Q: The target is the DUF2218 domain-containing protein from Phenylobacterium sp.: MRSSSTIVTDHSHLYMAQLCHHFVDGAVAVLRDREGRIAFEAGEVYLRSSPVTLMILAQAPEPEALSVLEQTVEDQLRRLAEREPDLDVEWRRAPQPVDARP
The binder is a nanobody, numbered sequentially from its first residue: QVQLVETGGGLVQAGGSLRLSCAASGNIEDFDSMGWYRQAPGKQRELVAAITFGGNTKYADSVQGRFTISRDNAKNAVYLQMNSLTPEDTAVYFCNADAFGPAGSFGIDAYWGQGTQVTVSS

The two are predicted to dock like this:
């Protein structure tokens, strides 16, 4: 199951790096150029920054695990983004199925 | 293959208006974000406007209030209405779109058009 959020911010690269650094203790985090990956116990989170957007993709096997990833990442992002309290973090299903087996 | 095709560029007098359009060809479901960038000669490419699938927008300070970005999610198209143009808006305008990769992939793909010239004469 996949969920995504695309956040409009001028601080996208900073937030991505800070998210990866914050979760390194509980997950395997990899940061390369404009991409990040955080492997949580519940599932995986992929990040990509552009100058004005932070794209986040969460994937987990079950809806409840996916919700845990969403809330975990969103809560920390909002703490990092104190100076942007109106940051719009909207989660939606990815356009493609998580499991497409016939 | 996904290709982005820009239209609507051209020559316009200062104070005038132009509308840029960009449509995706190919079989892709949705873009998570679409936008417009511009590059004037000798300058770096800069954001003009971006819009998310949910309709959230960002504008460069220099175009705020004059330009309006919109999108048609059913057509995978993005539009830029440019009003009150000045010679400083002269640039090549590039369409950009980002999408998550296919199922079983966790990549994020970025797509760029070839650009369309906008020239604003005084």
């Amino acid at each position: 199951m996949r969920s995504s959020s695309t956040i409009v911010t001028d601080h996208s690269h900073l937030y991505m790096a800070q998210l990866c650094h914050h979760f390194v203790d509980g997950a395997v985090a990899v940061l390369r150029d404009r991409e990040g990956r955080i492997a949580f116990e519940a599932g995986e989170v992929y990040l990509r920054s552009s100058p004005v957007t932070l794209m986040i993709l969460a994937q987990a096997p079950e809806p409840e695990a996916l919700s845990v990833l969403e809330q975990t990442v969103e809560d920390q992002l909002r703490r990092l983004a104190e100076r942007e309290p109106d940051l719009d973090v909207e989660w939606r299903r990815a356009p493609q199925p998580v499991d497409a087996r016939p | 293959q996904v290709q982005l095709v820009e239209t609507g560029g051209g020559l316009v007098q200062a104070g005038g208006s132009l509308r840029l359009s960009c449509a995706a060809s190919g079989n892709i479901e949705d873009f998570d974000s679409m936008g417009w960038y511009r590059q004037a000669p000798g300058k770096q490419r800069e954001l003009v406007a971006a819009i998310t699938f949910g309709g959230n927008t960002k504008y460069a300070d220099s175009v705020q209030g004059r330009f309006t970005i919109s999108r048609d999610n059913a057509k995978n198209a993005v539009y830029l209405q440019m009003n009150s143009l000045t010679p400083e808006d002269t640039a090549v305008y590039f369409c950009n779109a980002d999408a998550f990769g296919p199922a079983g992939s966790f990549g994020i793909d970025a797509y760029w058009g070839q650009g369309t010239q906008v020239t604003v004469s005084s």
The structures and binding effects discussed here are all computed predictions, not measurements. Evaluate the effect of replacing threonine 52 with phenylalanine, in CDR2, on the binder's affinity for the target.

A: Affinity is predicted to decrease. In the starting design, Thr52 rests against the target's Thr6. The phenylalanine has no reliably predicted position, so that contact can't be counted on. Its much larger ring may simply be too big for this spot. Threonine stays.

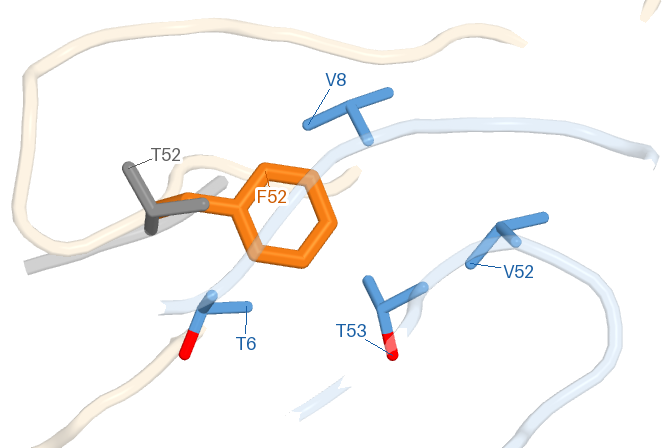
Threonine 52 to phenylalanine, with the old side chain in gray, the new one in orange and target residues Thr6, Val8, Val52 and Thr53 in blue. Throughout, dashed lines are the polar contacts of just the one model drawn; only those that persist from model to model count as bonds in the text.

Q: How would changing proline 102 to glutamate, in CDR3, alter the interaction with the target?

A: It likely wouldn't, by the prediction. Pro102 only grazes the target's Arg2, and the glutamate makes no lasting contact at all. A negative charge near an arginine could in principle attract it, but no salt bridge appears in the model. Proline is kept.

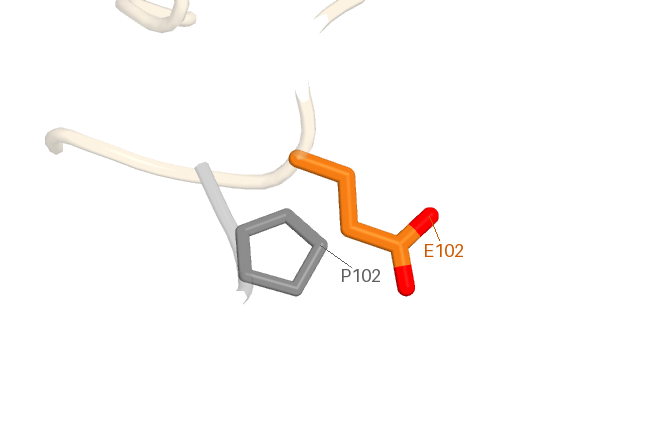
Proline 102 to glutamate, with the old binder laid onto the new pose and no target residue close enough to be drawn.

Q: In short, what is the expected effect on binding of phenylalanine 100 to tryptophan, also in CDR3?

A: It is expected to enhance binding by a wide margin. Phe100 sits against the target's Ser4, Met55, Ile56 and Leu57. In a shifted pose, Trp100 gives up Ser4 but adds Tyr46 and Leu47 while holding the other three. The likely reason is its larger aromatic surface, which covers more of a mostly hydrophobic patch. Tryptophan 100 is carried forward into the best design so far.

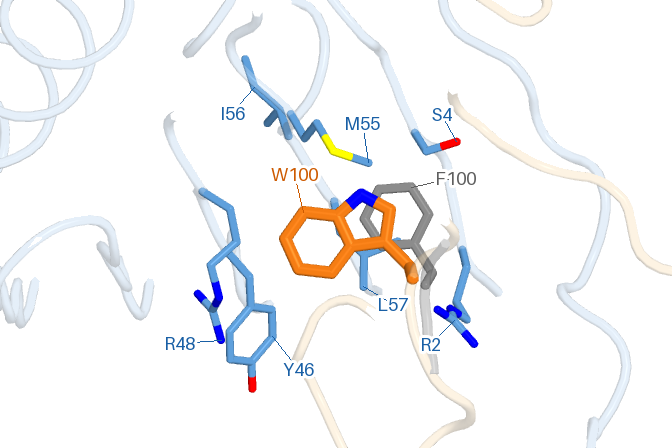
Phenylalanine 100 to tryptophan, shown with target residues Arg2, Ser4, Tyr46, Arg48, Met55, Ile56 and Leu57.

Q: If we make threonine 57 to isoleucine, in CDR2, do we lose affinity?

A: No, affinity is predicted to hold steady. Thr57 lightly touches the target's Val8, and so does the isoleucine. The added greasy surface finds no new partner, which probably explains the flat result. Threonine remains.

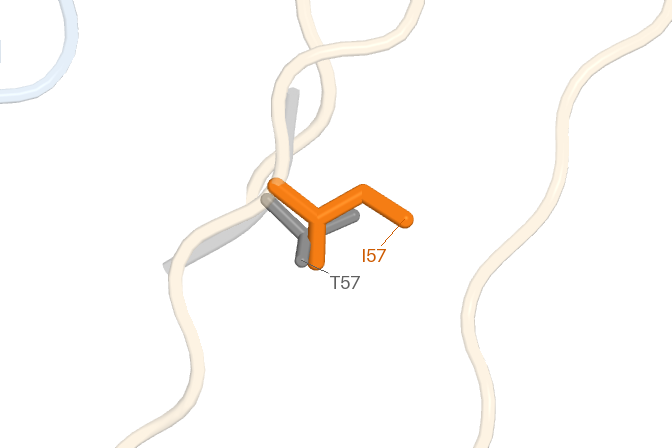
Threonine 57 to isoleucine, with no target residue close enough to be drawn.

Q: I'm deciding whether to order the alanine 103 to tyrosine mutant, changed in CDR3. Does it bind better or worse than the best design so far?

A: Neither; the two are predicted to be about the same. Ala103 just brushes the target's Arg2, whereas the tyrosine lies against both Met1 and Arg2. The contacts don't explain why this extra contact brings no benefit. Alanine stays.

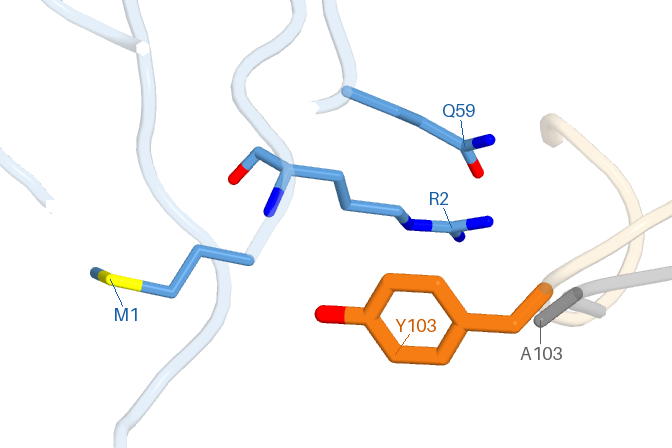
Alanine 103 to tyrosine, shown with target residues Met1, Arg2 and Gln59.

Q: Evaluate the effect on affinity of a triple mutant: aspartate 30 to glutamate in CDR1, threonine 52 to asparagine in CDR2, and isoleucine 108 to leucine in CDR3.

A: Affinity is predicted to decrease. Glu30 keeps Asp30's salt bridge with the target's Arg92, and Leu108 keeps Ile108's contacts with Arg48 and Met55. Asn52 even gains: its side chain hydrogen-bonds to the backbone of Thr6, and it reaches Val8 as well as Thr6. Elsewhere, the binder's Asp32 loses its contact with Met55. That loss may contribute, but the three replacements can't be separated. None is adopted.

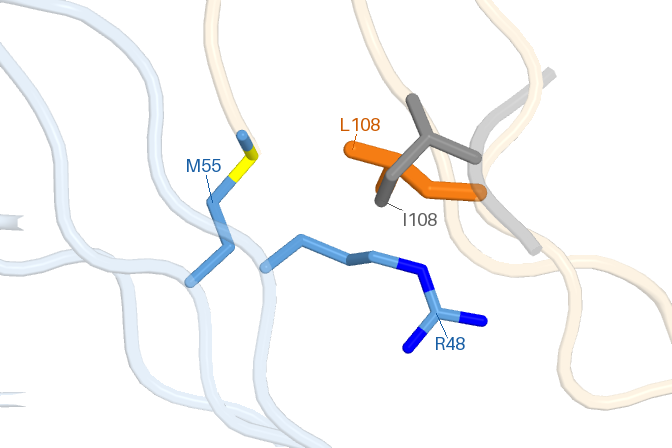
Isoleucine 108 to leucine, one of the three replacements, shown with target residues Arg48 and Met55.

Q: How would proline 102 to valine change the interaction?

A: It would weaken it, according to the prediction. Both Pro102 and its valine replacement only skim the target's Arg2, so the contacts don't account for the drop. Proline is retained for now.

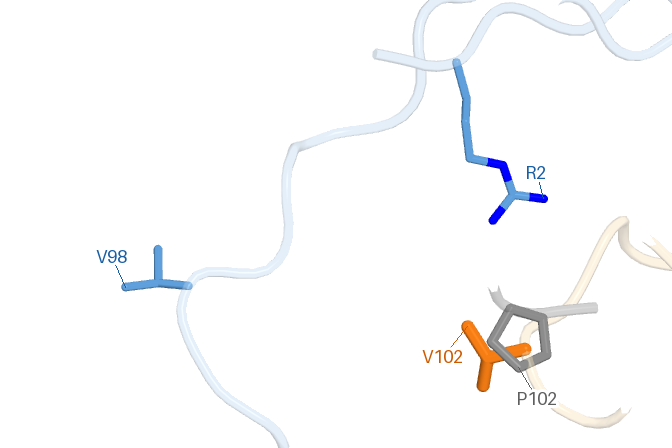
Proline 102 to valine, shown with target residues Arg2 and Val98.

Q: Now the newer residue at position 100: what is the expected effect on binding of tryptophan 100 to methionine?

A: It is expected to diminish binding severely. Trp100 spans the target's Tyr46, Leu47, Met55, Ile56 and Leu57. The pose shifts with methionine, which touches Arg2, Ser4 and Leu57 instead. Methionine is hydrophobic too, but it is smaller and lacks an aromatic ring, so it probably can't cover the same patch. Tryptophan stays.

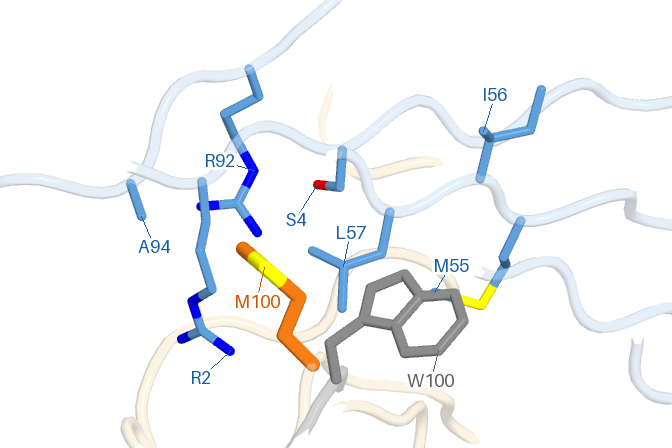
Tryptophan 100 to methionine, shown with target residues Arg2, Ser4, Met55, Ile56, Leu57, Arg92 and Ala94.

Q: If we replace its neighbor, glycine 101, with tyrosine, do we lose affinity?

A: Yes, affinity is predicted to fall. The backbone at position 101 hydrogen-bonds to the target's Arg2 before and after, so the listed contacts show no cause. Tyrosine's bulk may be awkward where glycine had no side chain, but that is only an inference. Glycine is kept.

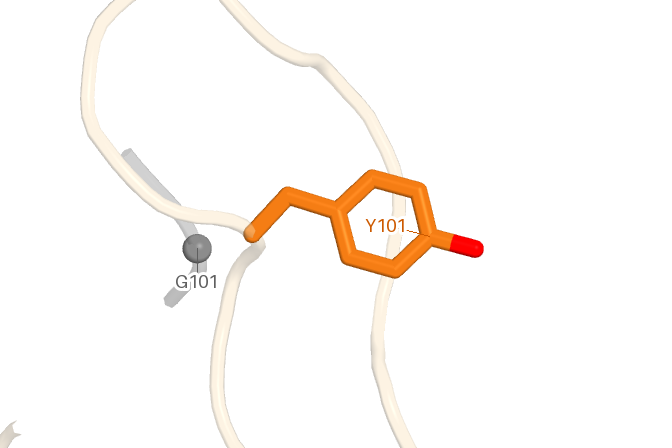
Glycine 101 to tyrosine, with no target residue close enough to be drawn.

Q: I'm deciding on the phenylalanine 106 to proline mutant, again in CDR3. Is it better or worse than the best design so far?

A: Better; binding is predicted to improve. Phe106 lies against the target's Tyr46 and Gln59. Pro106 keeps Tyr46, exchanges Gln59 for Leu57, and adds a hydrogen bond from its backbone to Arg48. Proline's smaller, more rigid shape may suit this stretch of the loop. Proline 106 joins tryptophan 100 in the best design so far.

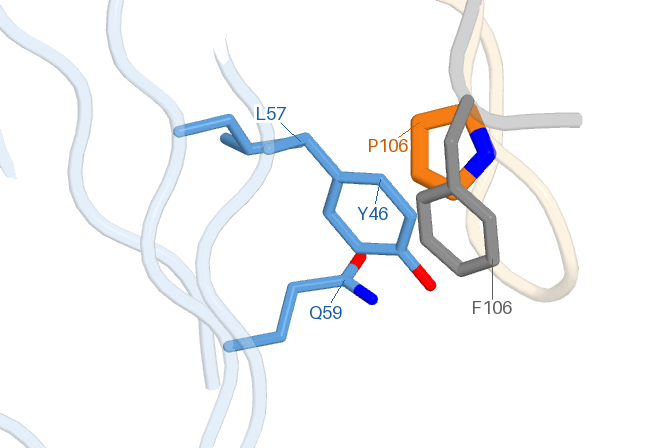
Phenylalanine 106 to proline, shown with target residues Tyr46, Leu57 and Gln59.

Q: Evaluate the effect on affinity of combining threonine 52 to histidine, tryptophan 100 to asparagine, and proline 106 to methionine.

A: Affinity is predicted to decrease sharply, and the binder adopts a different pose. His52 leaves the target's Thr6 for Val8 and Val52. Trp100 had covered Tyr46, Leu47, Arg48, Met55, Ile56 and Leu57, while Asn100 has only faint contact with Thr6, Met55 and Arg92. Met106 still meets Tyr46 and Leu57 but loses the backbone hydrogen bond to Arg48. Small, polar asparagine is a poor stand-in for tryptophan, though the trial can't assign shares of the loss. All three are dropped.

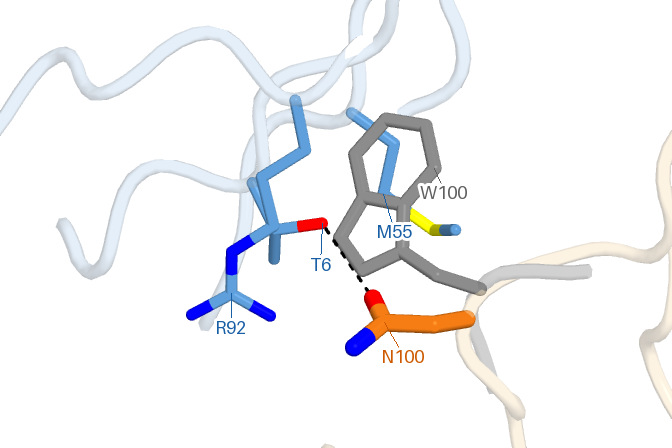
Tryptophan 100 to asparagine, one of the three replacements, with the old binder laid onto the new pose and target residues Thr6, Met55 and Arg92.

Q: How would serine 105 to proline, in CDR3, change the interaction?

A: It likely wouldn't change it, by the prediction. Ser105 has marginal contact with the target's Tyr46, and the proline sits more fully against it. Tyr46 already has Trp100 and Pro106 beside it, so the extra contact may add little. Serine stays.

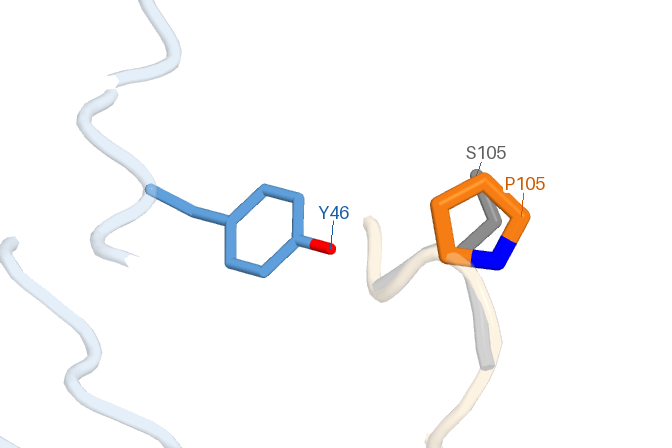
Serine 105 to proline, shown with target residue Tyr46.

Q: What is the expected effect on binding of tryptophan 100 to histidine?

A: It is expected to diminish binding by a large amount. Trp100's broad contact, from Tyr46 to Leu57 on the target, shrinks to Arg2 and Leu57 as the pose shifts. The binder gains a backbone hydrogen bond from Pro102 to Arg2, and Ile108 now reaches Tyr46 and Leu47, but Pro106 loses Leu57. Histidine is aromatic, yet smaller and more polar, which probably suits this greasy patch poorly. Tryptophan remains.

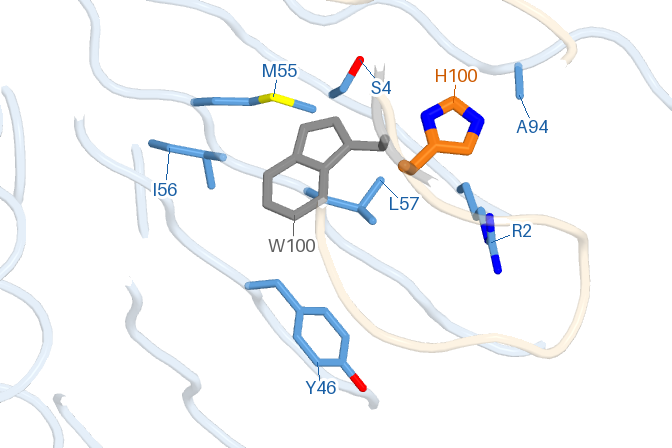
Tryptophan 100 to histidine, shown with target residues Arg2, Ser4, Tyr46, Met55, Ile56, Leu57 and Ala94.

Q: If we make threonine 52 to isoleucine, do we lose affinity?

A: No, affinity is predicted to be kept. Ile52 holds Thr52's contact with the target's Thr6 and adds Val8. Nearby, Asp30 loses its salt bridge with Arg92, while the backbones of Glu29, Asp30 and Phe31 gain hydrogen bonds to that same arginine. These gains and losses may roughly cancel. Threonine stays.

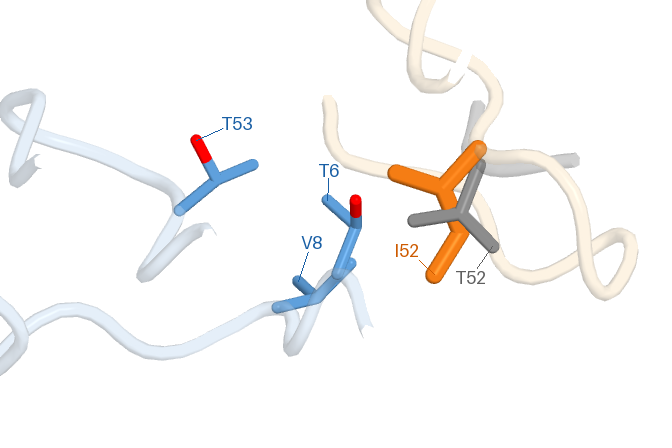
Threonine 52 to isoleucine, shown with target residues Thr6, Val8 and Thr53.

Q: I'm considering ordering the tryptophan 100 to valine mutant. Would it bind better or worse than the best design so far?

A: Worse; binding is predicted to drop steeply. The pose shifts, and in place of Trp100's wide contact, Val100 meets only the target's Leu57 and Ala94. Ile108 gains Leu57, but Asp98 loses Met55 and Pro106 loses Leu57. Valine is hydrophobic but probably too small to fill tryptophan's role. Tryptophan is kept.

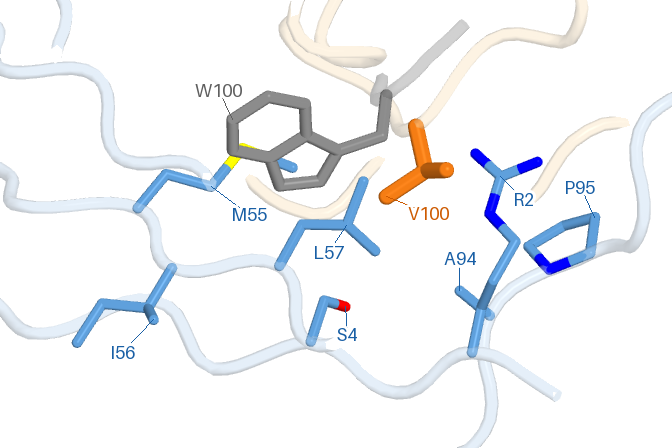
Tryptophan 100 to valine, shown with target residues Arg2, Ser4, Met55, Ile56, Leu57, Ala94 and Pro95.

Q: Evaluate the effect on affinity of aspartate 32 to serine in CDR1, asparagine 56 to serine in CDR2, and aspartate 98 to glutamate in CDR3, made together.

A: Affinity is predicted to decrease. Asp32 has a salt bridge with the target's Arg92, a hydrogen bond to Ser4 and contact with Met55; Ser32 merely grazes Thr6. Ser56 keeps Asn56's hydrogen bond to Asp88 but rests against Val8 instead of Asp88. Glu98 has a weaker hold on Met55 than Asp98, and Pro106 loses Leu57. Losing the charge opposite Arg92 is a plausible cause, but the trial doesn't isolate it. All three revert.

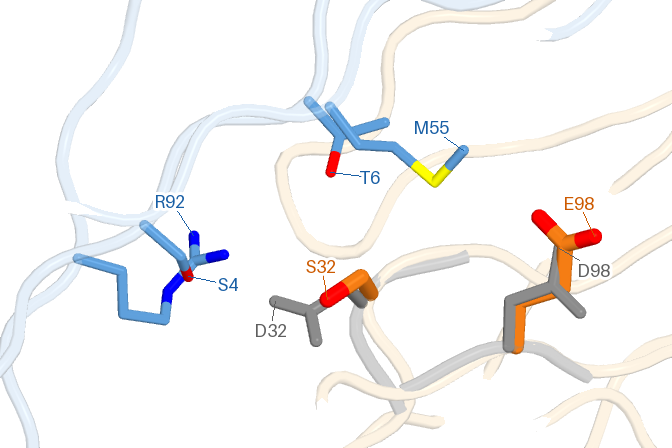
Aspartate 32 to serine and aspartate 98 to glutamate, two of the three replacements, shown with target residues Ser4, Thr6, Met55 and Arg92.

Q: How would serine 33 to leucine in CDR1, together with proline 102 to valine and isoleucine 108 to leucine in CDR3, change the interaction?

A: Together they would strengthen it, according to the prediction. Ser33 barely meets the target's Thr6, while Leu33 lies against Thr6, Thr53 and Met55. Val102 still only skims Arg2, as Pro102 did, and Leu108 keeps Ile108's contacts with Arg48 and Met55. Gly104's backbone gains a hydrogen bond to Gln59, which Pro106 now also touches. Leu33's added hydrophobic contact may help, but the credit can't be divided. All three are carried forward.

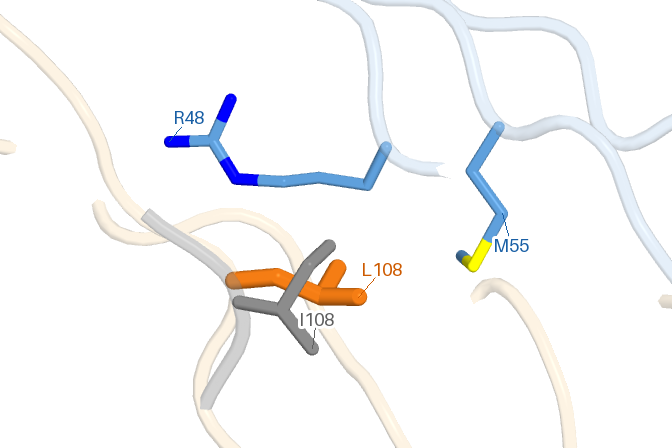
Isoleucine 108 to leucine, one of the three replacements, shown with target residues Arg48 and Met55.

Q: What is the expected effect on binding of asparagine 56 to arginine?

A: It is expected to have no real effect. Asn56 touches the target's Asp88 and hydrogen-bonds to it. Arg56 stays against Asp88 and swaps the hydrogen bond for a salt bridge. The opposite charges match, but one polar link replaces another, which may be why nothing is gained. Asparagine stays.

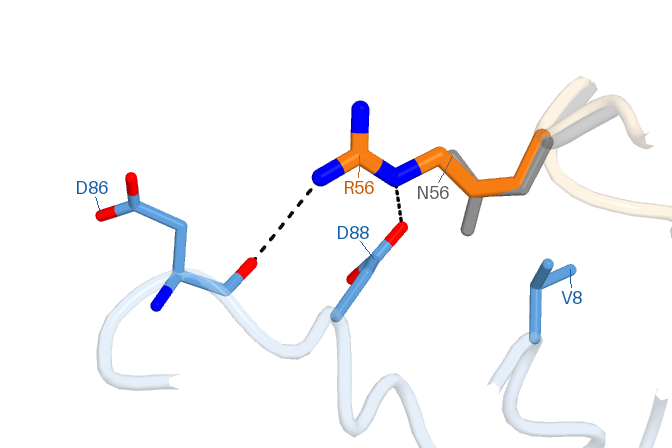
Asparagine 56 to arginine, shown with target residues Val8, Asp86 and Asp88.

Q: If we make glycine 54 to asparagine, in CDR2, do we lose affinity?

A: No, affinity is predicted to be kept. Gly54 has slight contact with the target's Glu90, and the asparagine sits more firmly against it. That contact is polar and probably too small to matter. Glycine stays.

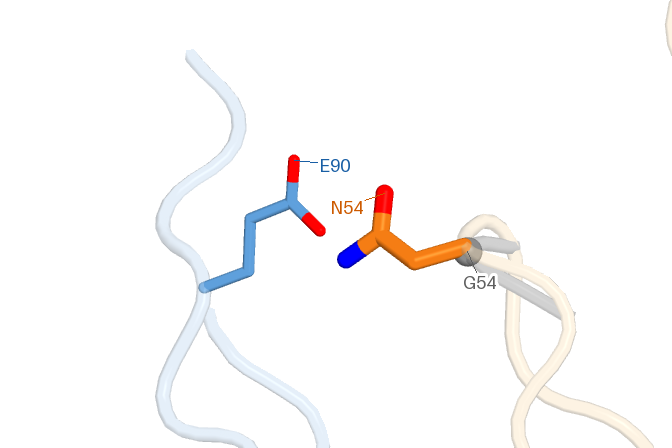
Glycine 54 to asparagine, shown with target residue Glu90.

Q: Which design is the overall best, and how does it compare with the start?

A: It is the one carrying leucine 33, tryptophan 100, valine 102, proline 106 and leucine 108, and it is predicted to bind far better than the starting design: QVQLVETGGGLVQAGGSLRLSCAASGNIEDFDLMGWYRQAPGKQRELVAAITFGGNTKYADSVQGRFTISRDNAKNAVYLQMNSLTPEDTAVYFCNADAWGVAGSPGLDAYWGQGTQVTVSS

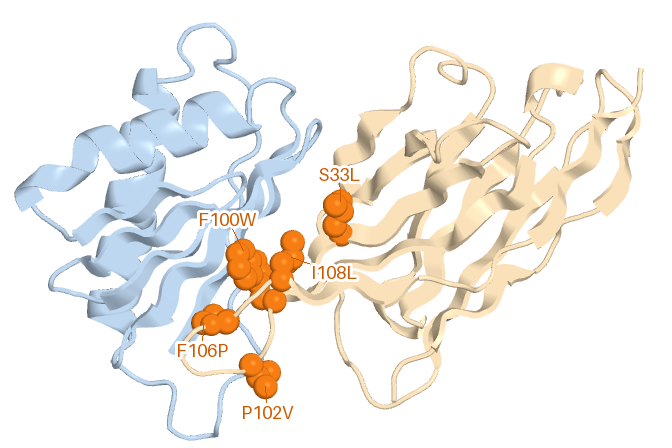
The whole final complex, with the target in pale blue, the binder in pale orange and the side chains that differ from the start as orange spheres.

Q: What does this target want from a binder?

A: Above all, the predictions favor a large, flat aromatic at position 100, against the hydrophobic patch around Tyr46, Leu47, Met55, Ile56 and Leu57. Tryptophan far outranks phenylalanine there, and methionine, histidine and valine each cost a great deal. Asparagine also fared badly, though only in company.

At 106, proline is favored over phenylalanine. Leucine at 33 and 108 belongs to an improved trio, so its own share is unknown. So does valine 102, which looked harmful when tried alone in an earlier background.

Around the rim, charge and polarity matter more. Asp30 and Asp32 face Arg92, and Lys58 pairs with Asp10. It seems prudent to keep these, although Asp32 was removed only alongside other changes, and Lys58 was never varied. Position 56 accepts asparagine or arginine opposite Asp88.

Threonine 52 tolerates isoleucine but not phenylalanine, and glycine 101 is best left alone. Single changes tried at 54, 57, 103 and 105 made little difference, even when they added contacts. The predictions therefore favor filling the central hydrophobic patch over collecting small contacts at the edge.